Refining a minibinder against a B12-binding domain

The target was a B12-binding domain-containing protein from the Terrabacteria group, possibly a single domain of a longer chain. Its binding site ran along a helix near the end of the sequence and included a neighboring aromatic patch.

Target sequence: MTVIGAAIESDAHTVGIDAIFNAKGFAGHYGLERFPAFRTLNLGAQVSCEALLRRAAAEQAEAILVSQVVTQKNVHIHNLTKLIELAEAEDVRDRYLFIVGGPRISHAFAKELGYDAGFGPGSTASTVASYLAQELIARKGSVS

Starting binder: SEEERQEKIKFVQEMLQIYYQLKKDIEEAEAKATSDEEKYAVEENKELSNSLLKKILAVKASIN

Computed backbone of the complex, before any changes:
């Protein structure tokens, strides 16, 4: 599965996206890039919604993971909504799993904004990977 | 086809690597859990791991 990730728009924080994609520093904590089932593209921070969707199409991504840390003045709601509305306007919403993570994110909140899943405090790369694994298995079962 | 069979075998192996990492993370979290909230989260993740393993084994069984 090809997974592309970013912190979008004005969010300059890479900590969340790096923690999920990269196994940093210590000591055996795996990010998605260490699992052979995933091809990962970590675009970093301050990635526009337009650039994210353009890159996802070019790389034939199957999942888009967005990190949102900054919540001042509800900027995260604005940025997350923009991404989903843009995907709908371009008729590509159903092409990808749209996943959001961050310190203020819950699964219910993500679903309310039109995302497929949300991951908040306490989520790890293995919990995200397990969600994606179940989606991959569902696809394999329906194809075979 | 044999190509499809080998792809399924590789897929199962890849899913098992995710399962084993999840299981390792659960064991570490259980060893550190002290509050009721932490213990509850450990139990939820154990259910996730059991569900994932069942789905992996169903795919494995379909290979033969």
């Amino acid at each position: 599965m090809t997974v592309i990730g970013a912190a979008i728009e004005s969010d300059a924080h890479t900590v969340g996206i790096d923690a999920i994609f990269n196994a940093k520093g210590f000591a055996g904590h795996y990010g998605l890039e260490r699992f052979p089932a995933f091809r990962t593209l970590n675009l970093g921070a301050q990635v526009s919604c337009e650039a994210l969707l353009r890159r996802a199409a070019a790389e034939q991504a199957e999942a888009i993971l967005v990190s949102q840390v900054v919540t001042q003045k509800n900027v995260h709601i604005h940025n997350l909504t923009k991404l989903i509305e843009l995907a709908e306007a371009e008729d590509v919403r159903d092409r990808y799993l749209f996943i959001v993570g961050g310190p203020r994110i819950s699964h219910a909140f993500a679903k309310e904004l039109g995302y497929d899943a949300g991951f908040g405090p306490g989520s790890t790369a293995s919990t995200v990977a397990s969600y994606l694994a179940q989606e991959l298995i569902a696809r394999k079962g329906s194809v075979s | 086809s044999e190509e499809e069979r080998q792809e399924k075998i590789k897929f199962v192996q890849e899913m098992l690597q995710i399962y084993y990492q999840l299981k390792k993370d659960i064991e570490e979290a259980e060893a550190k859990a002290t509050s009721d909230e932490e213990k509850y989260a450990v139990e939820e993740n154990k259910e996730l791991s059991n569900s994932l393993l069942k789905k992996i084994l169903a795919v494995k069984a379909s290979i033969n």

All structures here were modeled, so every effect on binding is a prediction rather than a measurement.

The 64-residue binder met the site with two helices. The first lay against the target's Y30, F35 and F38 and along its helix from S126 to K140. The second faced target S130, Q134 and I137. Each step was made on the best design so far.

The first step changed K to Q at position 8, I to V at position 18 and L to S at position 48. Binder K8 had grazed target S144, I18 had nestled among target F35, F38, A129 and A133, and L48 had rested on target S130. The substitutions left the predicted hold about as it was, and the starting design was kept. Binder V18 retained only target F35, while S48 hydrogen-bonded to target S130 and Q134, so a loss and a gain may have canceled.

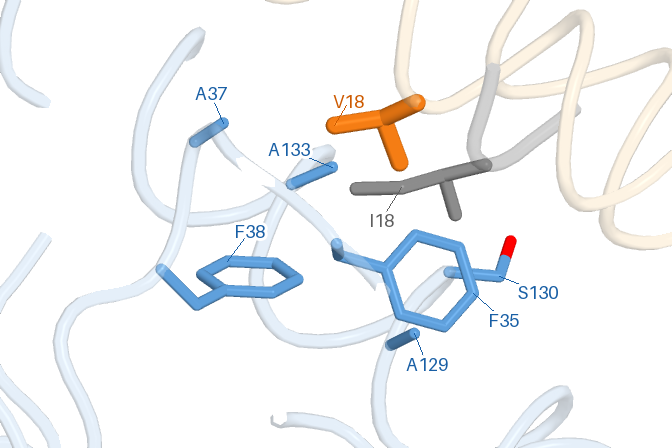
I to V at position 18, with the old side chain gray, the new one orange and target residues, including F35, F38 and A133, blue. These views use one predicted model apiece and draw its polar contacts as dashes; the discussion ignores those that don't recur across predictions.

The next step paired I to V at position 18, beside the aromatic patch, with K to A at position 32, which had no steady target contact. The modeling pointed to a probable loss in affinity. Binder V18 no longer reached target A129, and A32 remained out of contact. Valine, one carbon smaller, may have underfilled this hydrophobic spot, although it was not tested alone.

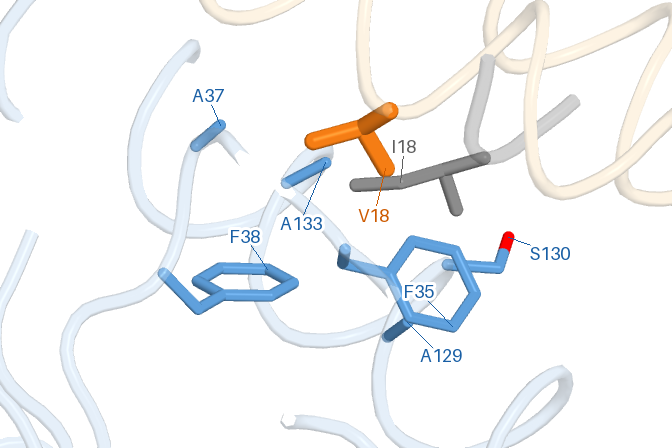
I to V at position 18, beside target F35, F38, A129 and A133.

Then came K to L at position 8, F to M at position 11 and E to R at position 14. Binder K8 had been peripheral, F11 had packed against target L136, I137 and K140, and E14 against target P36 and A37. With these substitutions, the modeled complex appeared far less stable than the best design so far. No reliable binding arrangement emerged, so contacts could not explain the loss.

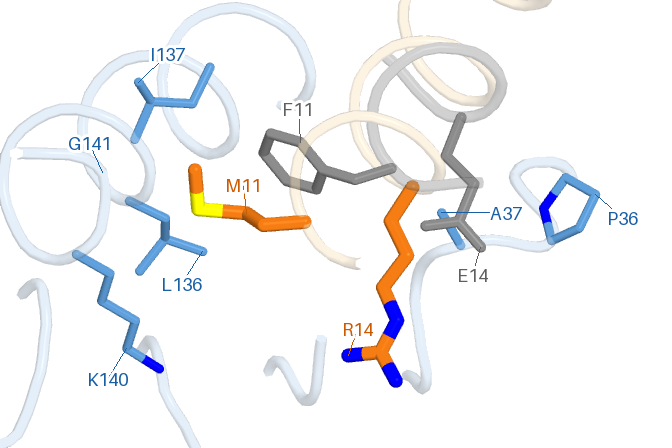
F to M at position 11 and E to R at position 14, near target P36, A37, L136 and I137.

F to M at position 11 was tried again, with E to S at position 14 and S to T at position 51, where serine had just brushed target Q134. The predicted binding verdict was unfavorable. The binder's placement was again uncertain. Both M11 variants had given up a broad aromatic ring, a possible but unproven common cause.

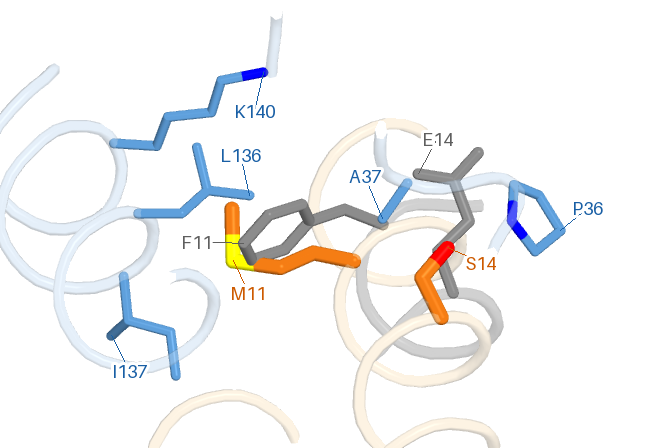
F to M at position 11 and E to S at position 14, near target P36, A37, L136 and K140.

The fifth step changed I to F at position 18, D to Y at position 25 and L to Y at position 48. Binder I18 had met the aromatic patch, D25 had hydrogen-bonded to target S126, and L48 had touched target S130. So edited, the binder was expected to bind far less strongly. It could not be positioned reliably, and three added rings may have crowded the interface.

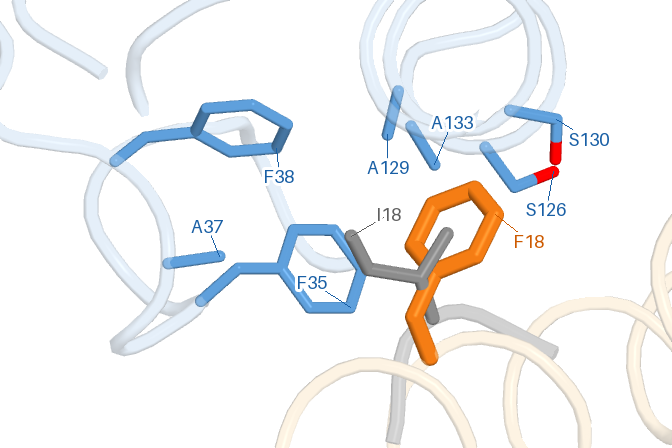
I to F at position 18, laid onto the earlier design's pose beside target F35, F38 and A133.

Next were K to Y at position 8, Q to W at position 21 and D to L at position 25. Binder Q21 had lain against target Y30 and F35, with K8 near target S144 and D25 bonded to target S126. The substitutions left the predicted hold far looser. Without a trustworthy structure, added bulk and lost polarity remained only possible explanations.

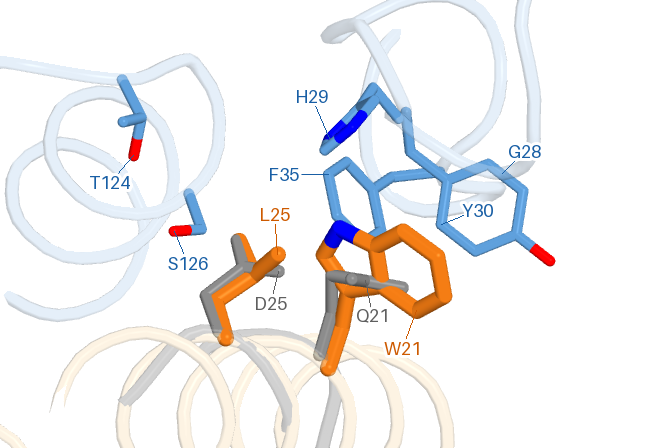
Q to W at position 21 and D to L at position 25, laid onto the earlier design's pose near target Y30, F35 and S126.

The seventh step changed N to L at position 45, L to S at position 48 and S to T at position 51. Binder N45 and S51 had only skimmed target T127 and Q134, respectively, while L48 had rested on target S130. The computed result was a probable gain in affinity, and this became the best design so far. Binder L45 packed against target S126, S48 hydrogen-bonded to target S130 and Q134, and T51 stayed marginal. A small hydroxyl side chain plausibly suited this polar stretch while leucine added packing nearby, but their contributions could not be separated.

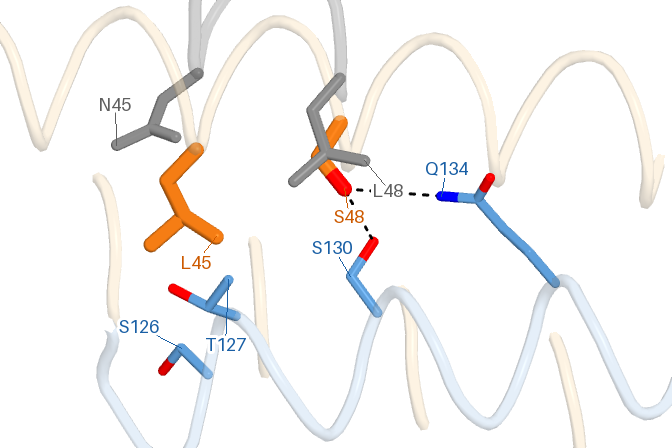
L to S at position 48 and N to L at position 45, facing target S126, T127, S130 and Q134.

That design then received A to Y at position 41, L to F at position 45 and L to T at position 52. Binder A41 had lacked a steady partner, L45 had touched target S126, and L52 had covered target A133 and Q134. The modeled complex appeared far less stable. Binder Y41 reached target P121 and G122, F45 met target S126 and T127, and T52 hydrogen-bonded to target S130 and Q134. These additions perhaps could not repay the loss of leucine's packing at position 52 and of a hydrogen bond from binder K55 to target Q134.

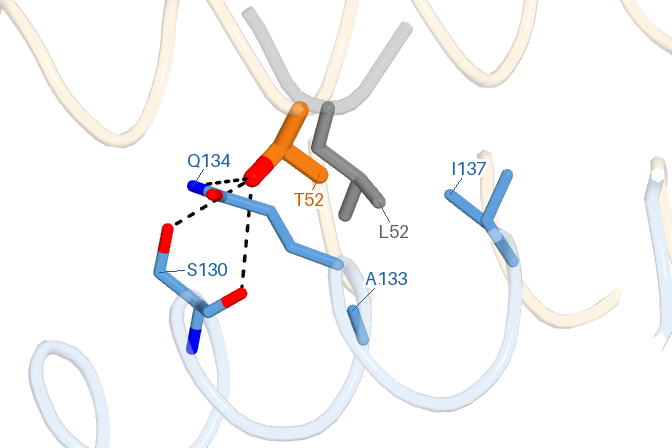
L to T at position 52, beside target S130, A133, Q134 and I137.

The ninth step changed K to R at position 8, E to A at position 14 and E to A at position 28. The old residues had lightly touched target S144, A37 and Y30, respectively. The predicted verdict was neutral, and the substitutions were not kept. Binder R8 and A14 made only glancing contacts and A28 no steady one, suggesting that these rim positions contributed little.

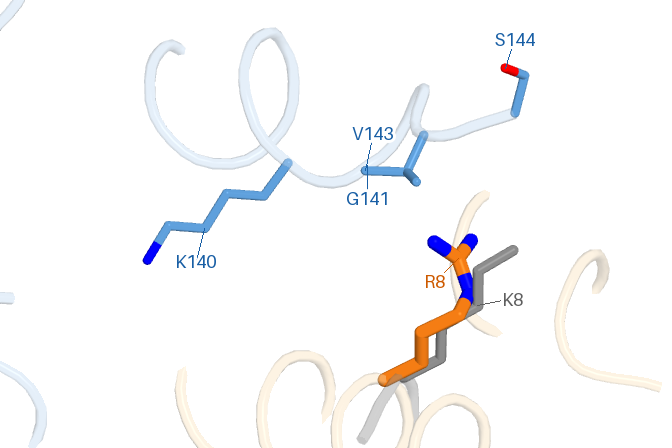
K to R at position 8, near target K140, G141, V143 and S144.

Next, L to M at position 45 and S to T at position 48 replaced the leucine against target S126 and the serine bonded to target S130 and Q134. This binder was expected to bind less strongly. Its M45 found no steady contact, and its T48 lost the hydrogen bonds. Threonine retains a hydroxyl, but its extra methyl may have spoiled the geometry.

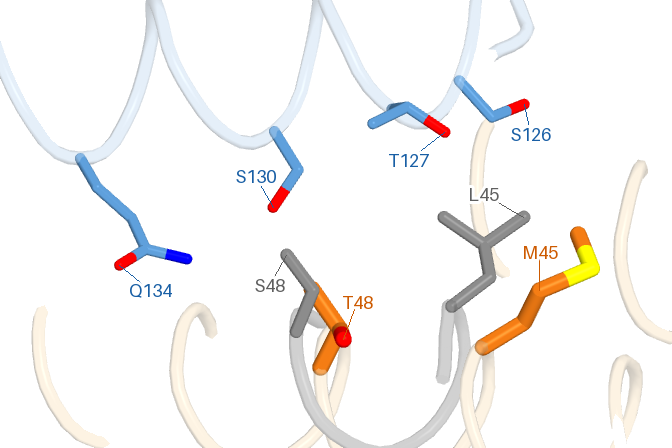
S to T at position 48 and L to M at position 45, facing target S126, S130 and Q134.

The eleventh step changed L to W at position 22 and L to F at position 52. The first leucine had contacted target F35, S126 and S130, and the second target A133 and Q134. The predicted hold became far looser. No dependable arrangement was found, possibly because the rings were too large for spaces that fitted leucine.

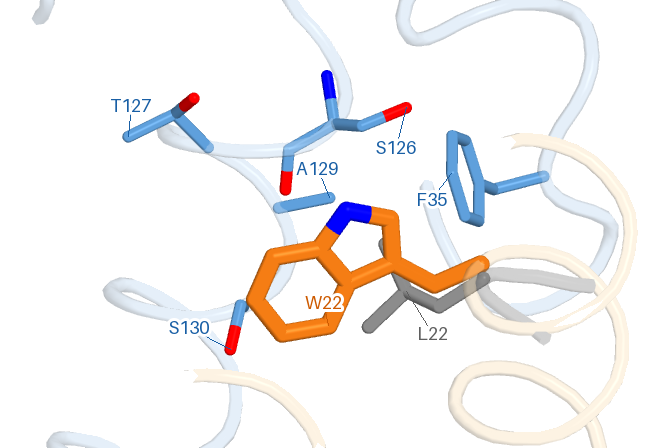
L to W at position 22, laid onto the earlier design's pose near target F35, S126 and S130.

Then came K to Q at position 8 on the rim, Q to E at position 21 against target F35, and S to L at position 48, the hydrogen-bonding partner of target S130 and Q134. The modeling indicated a probable loss in affinity. Binder E21 formed a salt bridge with target R34, but L48 merely rested on target S130, and binder L22 and L45 lost packing contacts. The larger residue at position 48 may have held the helices away from the target.

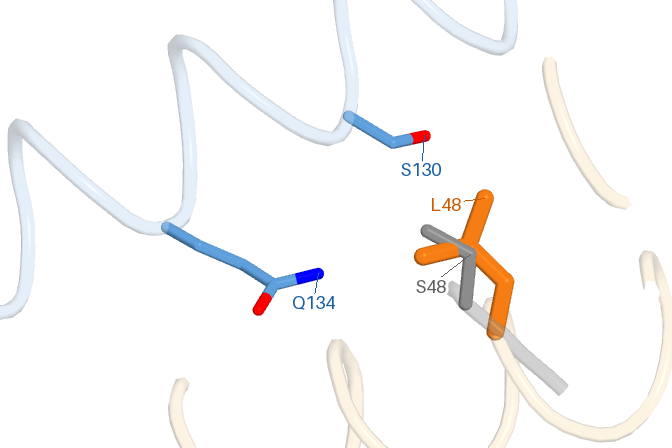
S to L at position 48, beside target S130 and Q134.

The thirteenth step changed D to Y at position 25, E to D at position 28 and K to R at position 55. Binder D25 had grazed target Y30, F35 and S126, E28 had brushed target Y30, and K55 had bonded to target Q134 while lying against target I137. The modeled complex appeared less stable. Binder Y25 packed against target Y30 and F35, D28 fell out of contact, and R55 preserved lysine's interactions. These contacts did not readily explain the decline.

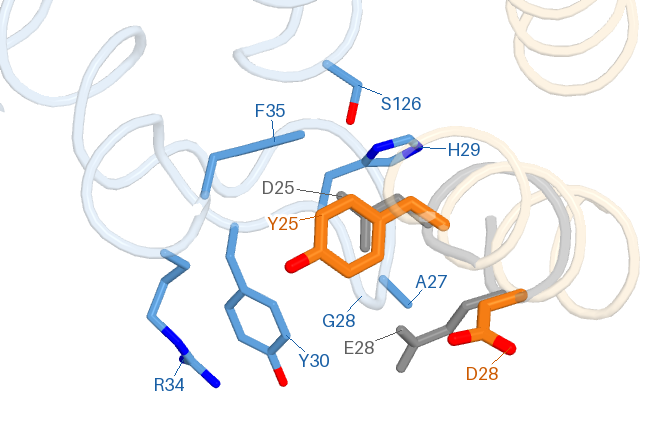
D to Y at position 25 and E to D at position 28, near target Y30, R34, F35 and S126.

The following step changed L to I at position 22 and A to D at position 41. Binder L22 had contacted target F35, S126 and S130, whereas A41 had no steady partner. The predicted verdict was favorable, and this became the best design so far. Binder I22 kept those contacts and added target A129, D41 met target G122, and binder D25 gained a salt bridge with target R34. Isoleucine branches closer to the backbone and may have fitted more snugly, though either substitution could have been responsible.

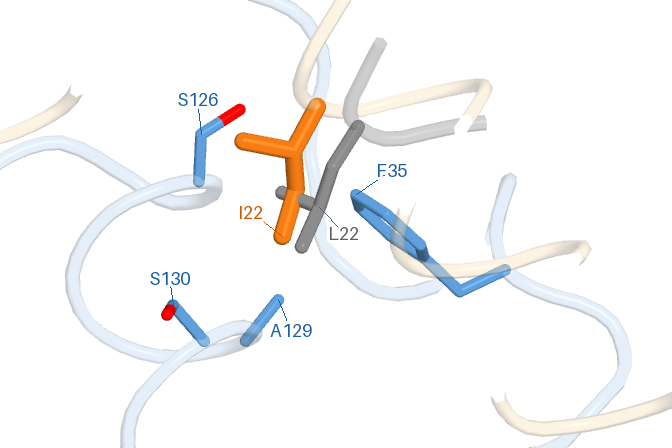
L to I at position 22, among target F35, S126, A129 and S130.

That design received F to W at position 11, M to V at position 15 and Q to W at position 17. Binder F11 and M15 had together covered target A133, L136, I137 and K140, while Q17 had no steady contact. The variant was expected to bind far less strongly. Binder V15 kept methionine's partners and W17 reached target F35 and P36, but W11 lost target I137, and binder I18 and I22 lost some packing. The bulky tryptophans may have shifted the first helix.

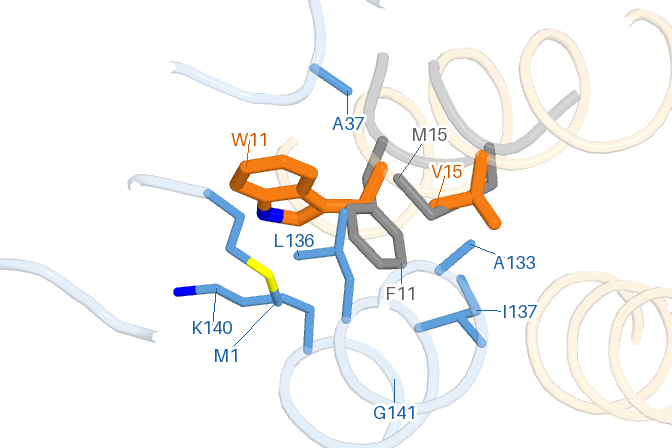
M to V at position 15 and F to W at position 11, near target A133, L136, I137 and K140.

Next were E to V at position 14, Q to E at position 21 and I to F at position 56. Binder E14 and I56 had skimmed target A37 and I137, respectively, and Q21 had packed against target R34 and F35. The substitutions left the predicted hold looser. Binder V14 settled against target A37, F56 stayed marginal, and E21 kept only target F35. The lost contact with target R34 may have mattered, but the earlier E21 variant had declined even with a salt bridge there, so the cause remained unclear.

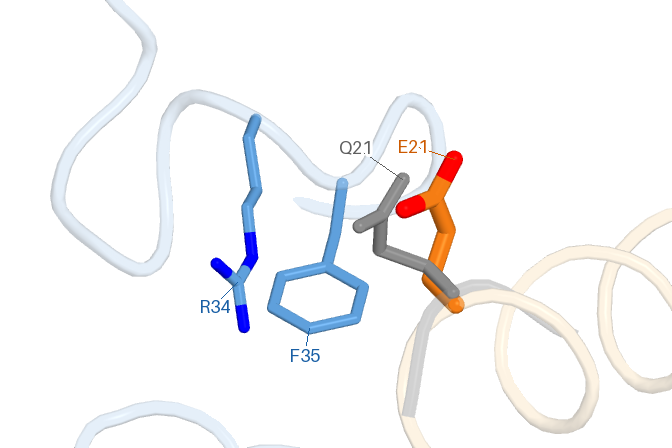
Q to E at position 21, beside target R34 and F35.

The seventeenth step changed D to V at position 41, L to N at position 45 and S to M at position 48. Binder D41 had touched target G122, L45 had met target S126, and S48 had bonded to target S130 and Q134. The computed result was a probable large loss in affinity. Binder V41 still touched target G122, and N45 hydrogen-bonded to target T127. Binder M48 packed against target T127, S130 and Y131 and kept the backbone hydrogen bonds, but lacked those of serine's side chain. Extra packing perhaps could not replace that close polar fit.

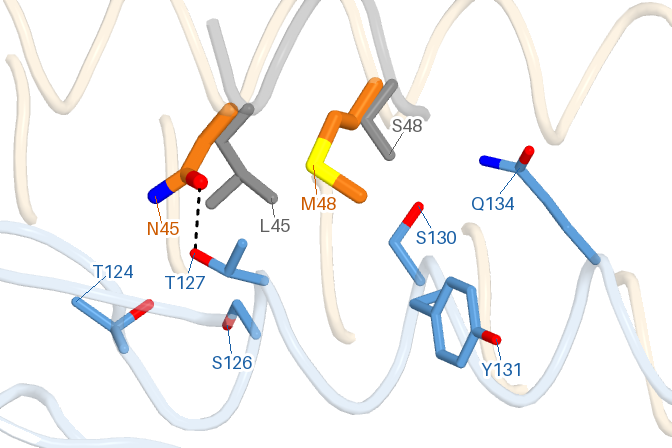
S to M at position 48 and L to N at position 45, facing target S126, T127, S130, Y131 and Q134.

The best design overall came from the fourteenth step. It carried L to I at position 22, A to D at position 41, N to L at position 45, L to S at position 48 and S to T at position 51. Its predicted binding was far better than that of the starting design, with moderate confidence in the modeled interface.

Final binder: SEEERQEKIKFVQEMLQIYYQIKKDIEEAEAKATSDEEKYDVEELKESSNTLLKKILAVKASIN

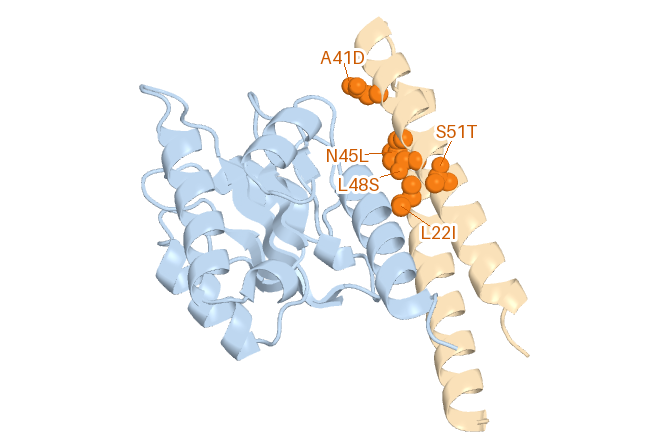
The whole final complex, with the target pale blue, the binder pale orange and side chains that differ from the start as orange spheres.

On the binder's first helix, the predictions favored a closely fitted hydrophobic ridge: F11 and M15 against target L136 and I137, and the branched I18 and I22 across target F35, F38, A129 and A133. Beside it they favored polar residues, with binder Q21 and D25 meeting target R34. On the second helix, they favored D41 by target G122, L45 on target S126, and a small hydrogen-bonding S48 at target S130 and Q134. Binder T51, the nonpolar L52 and the long, basic K55 completed the cover around target Q134.

The predictions disfavored combinations that put larger aromatic rings at binder positions 11, 18, 22 or 52, made position 52 polar, or replaced S48 with something bulkier. Because substitutions were always tested in groups, these preferences were inferences, but together they suggested that this target rewarded matching size and polarity more than simply adding contacts.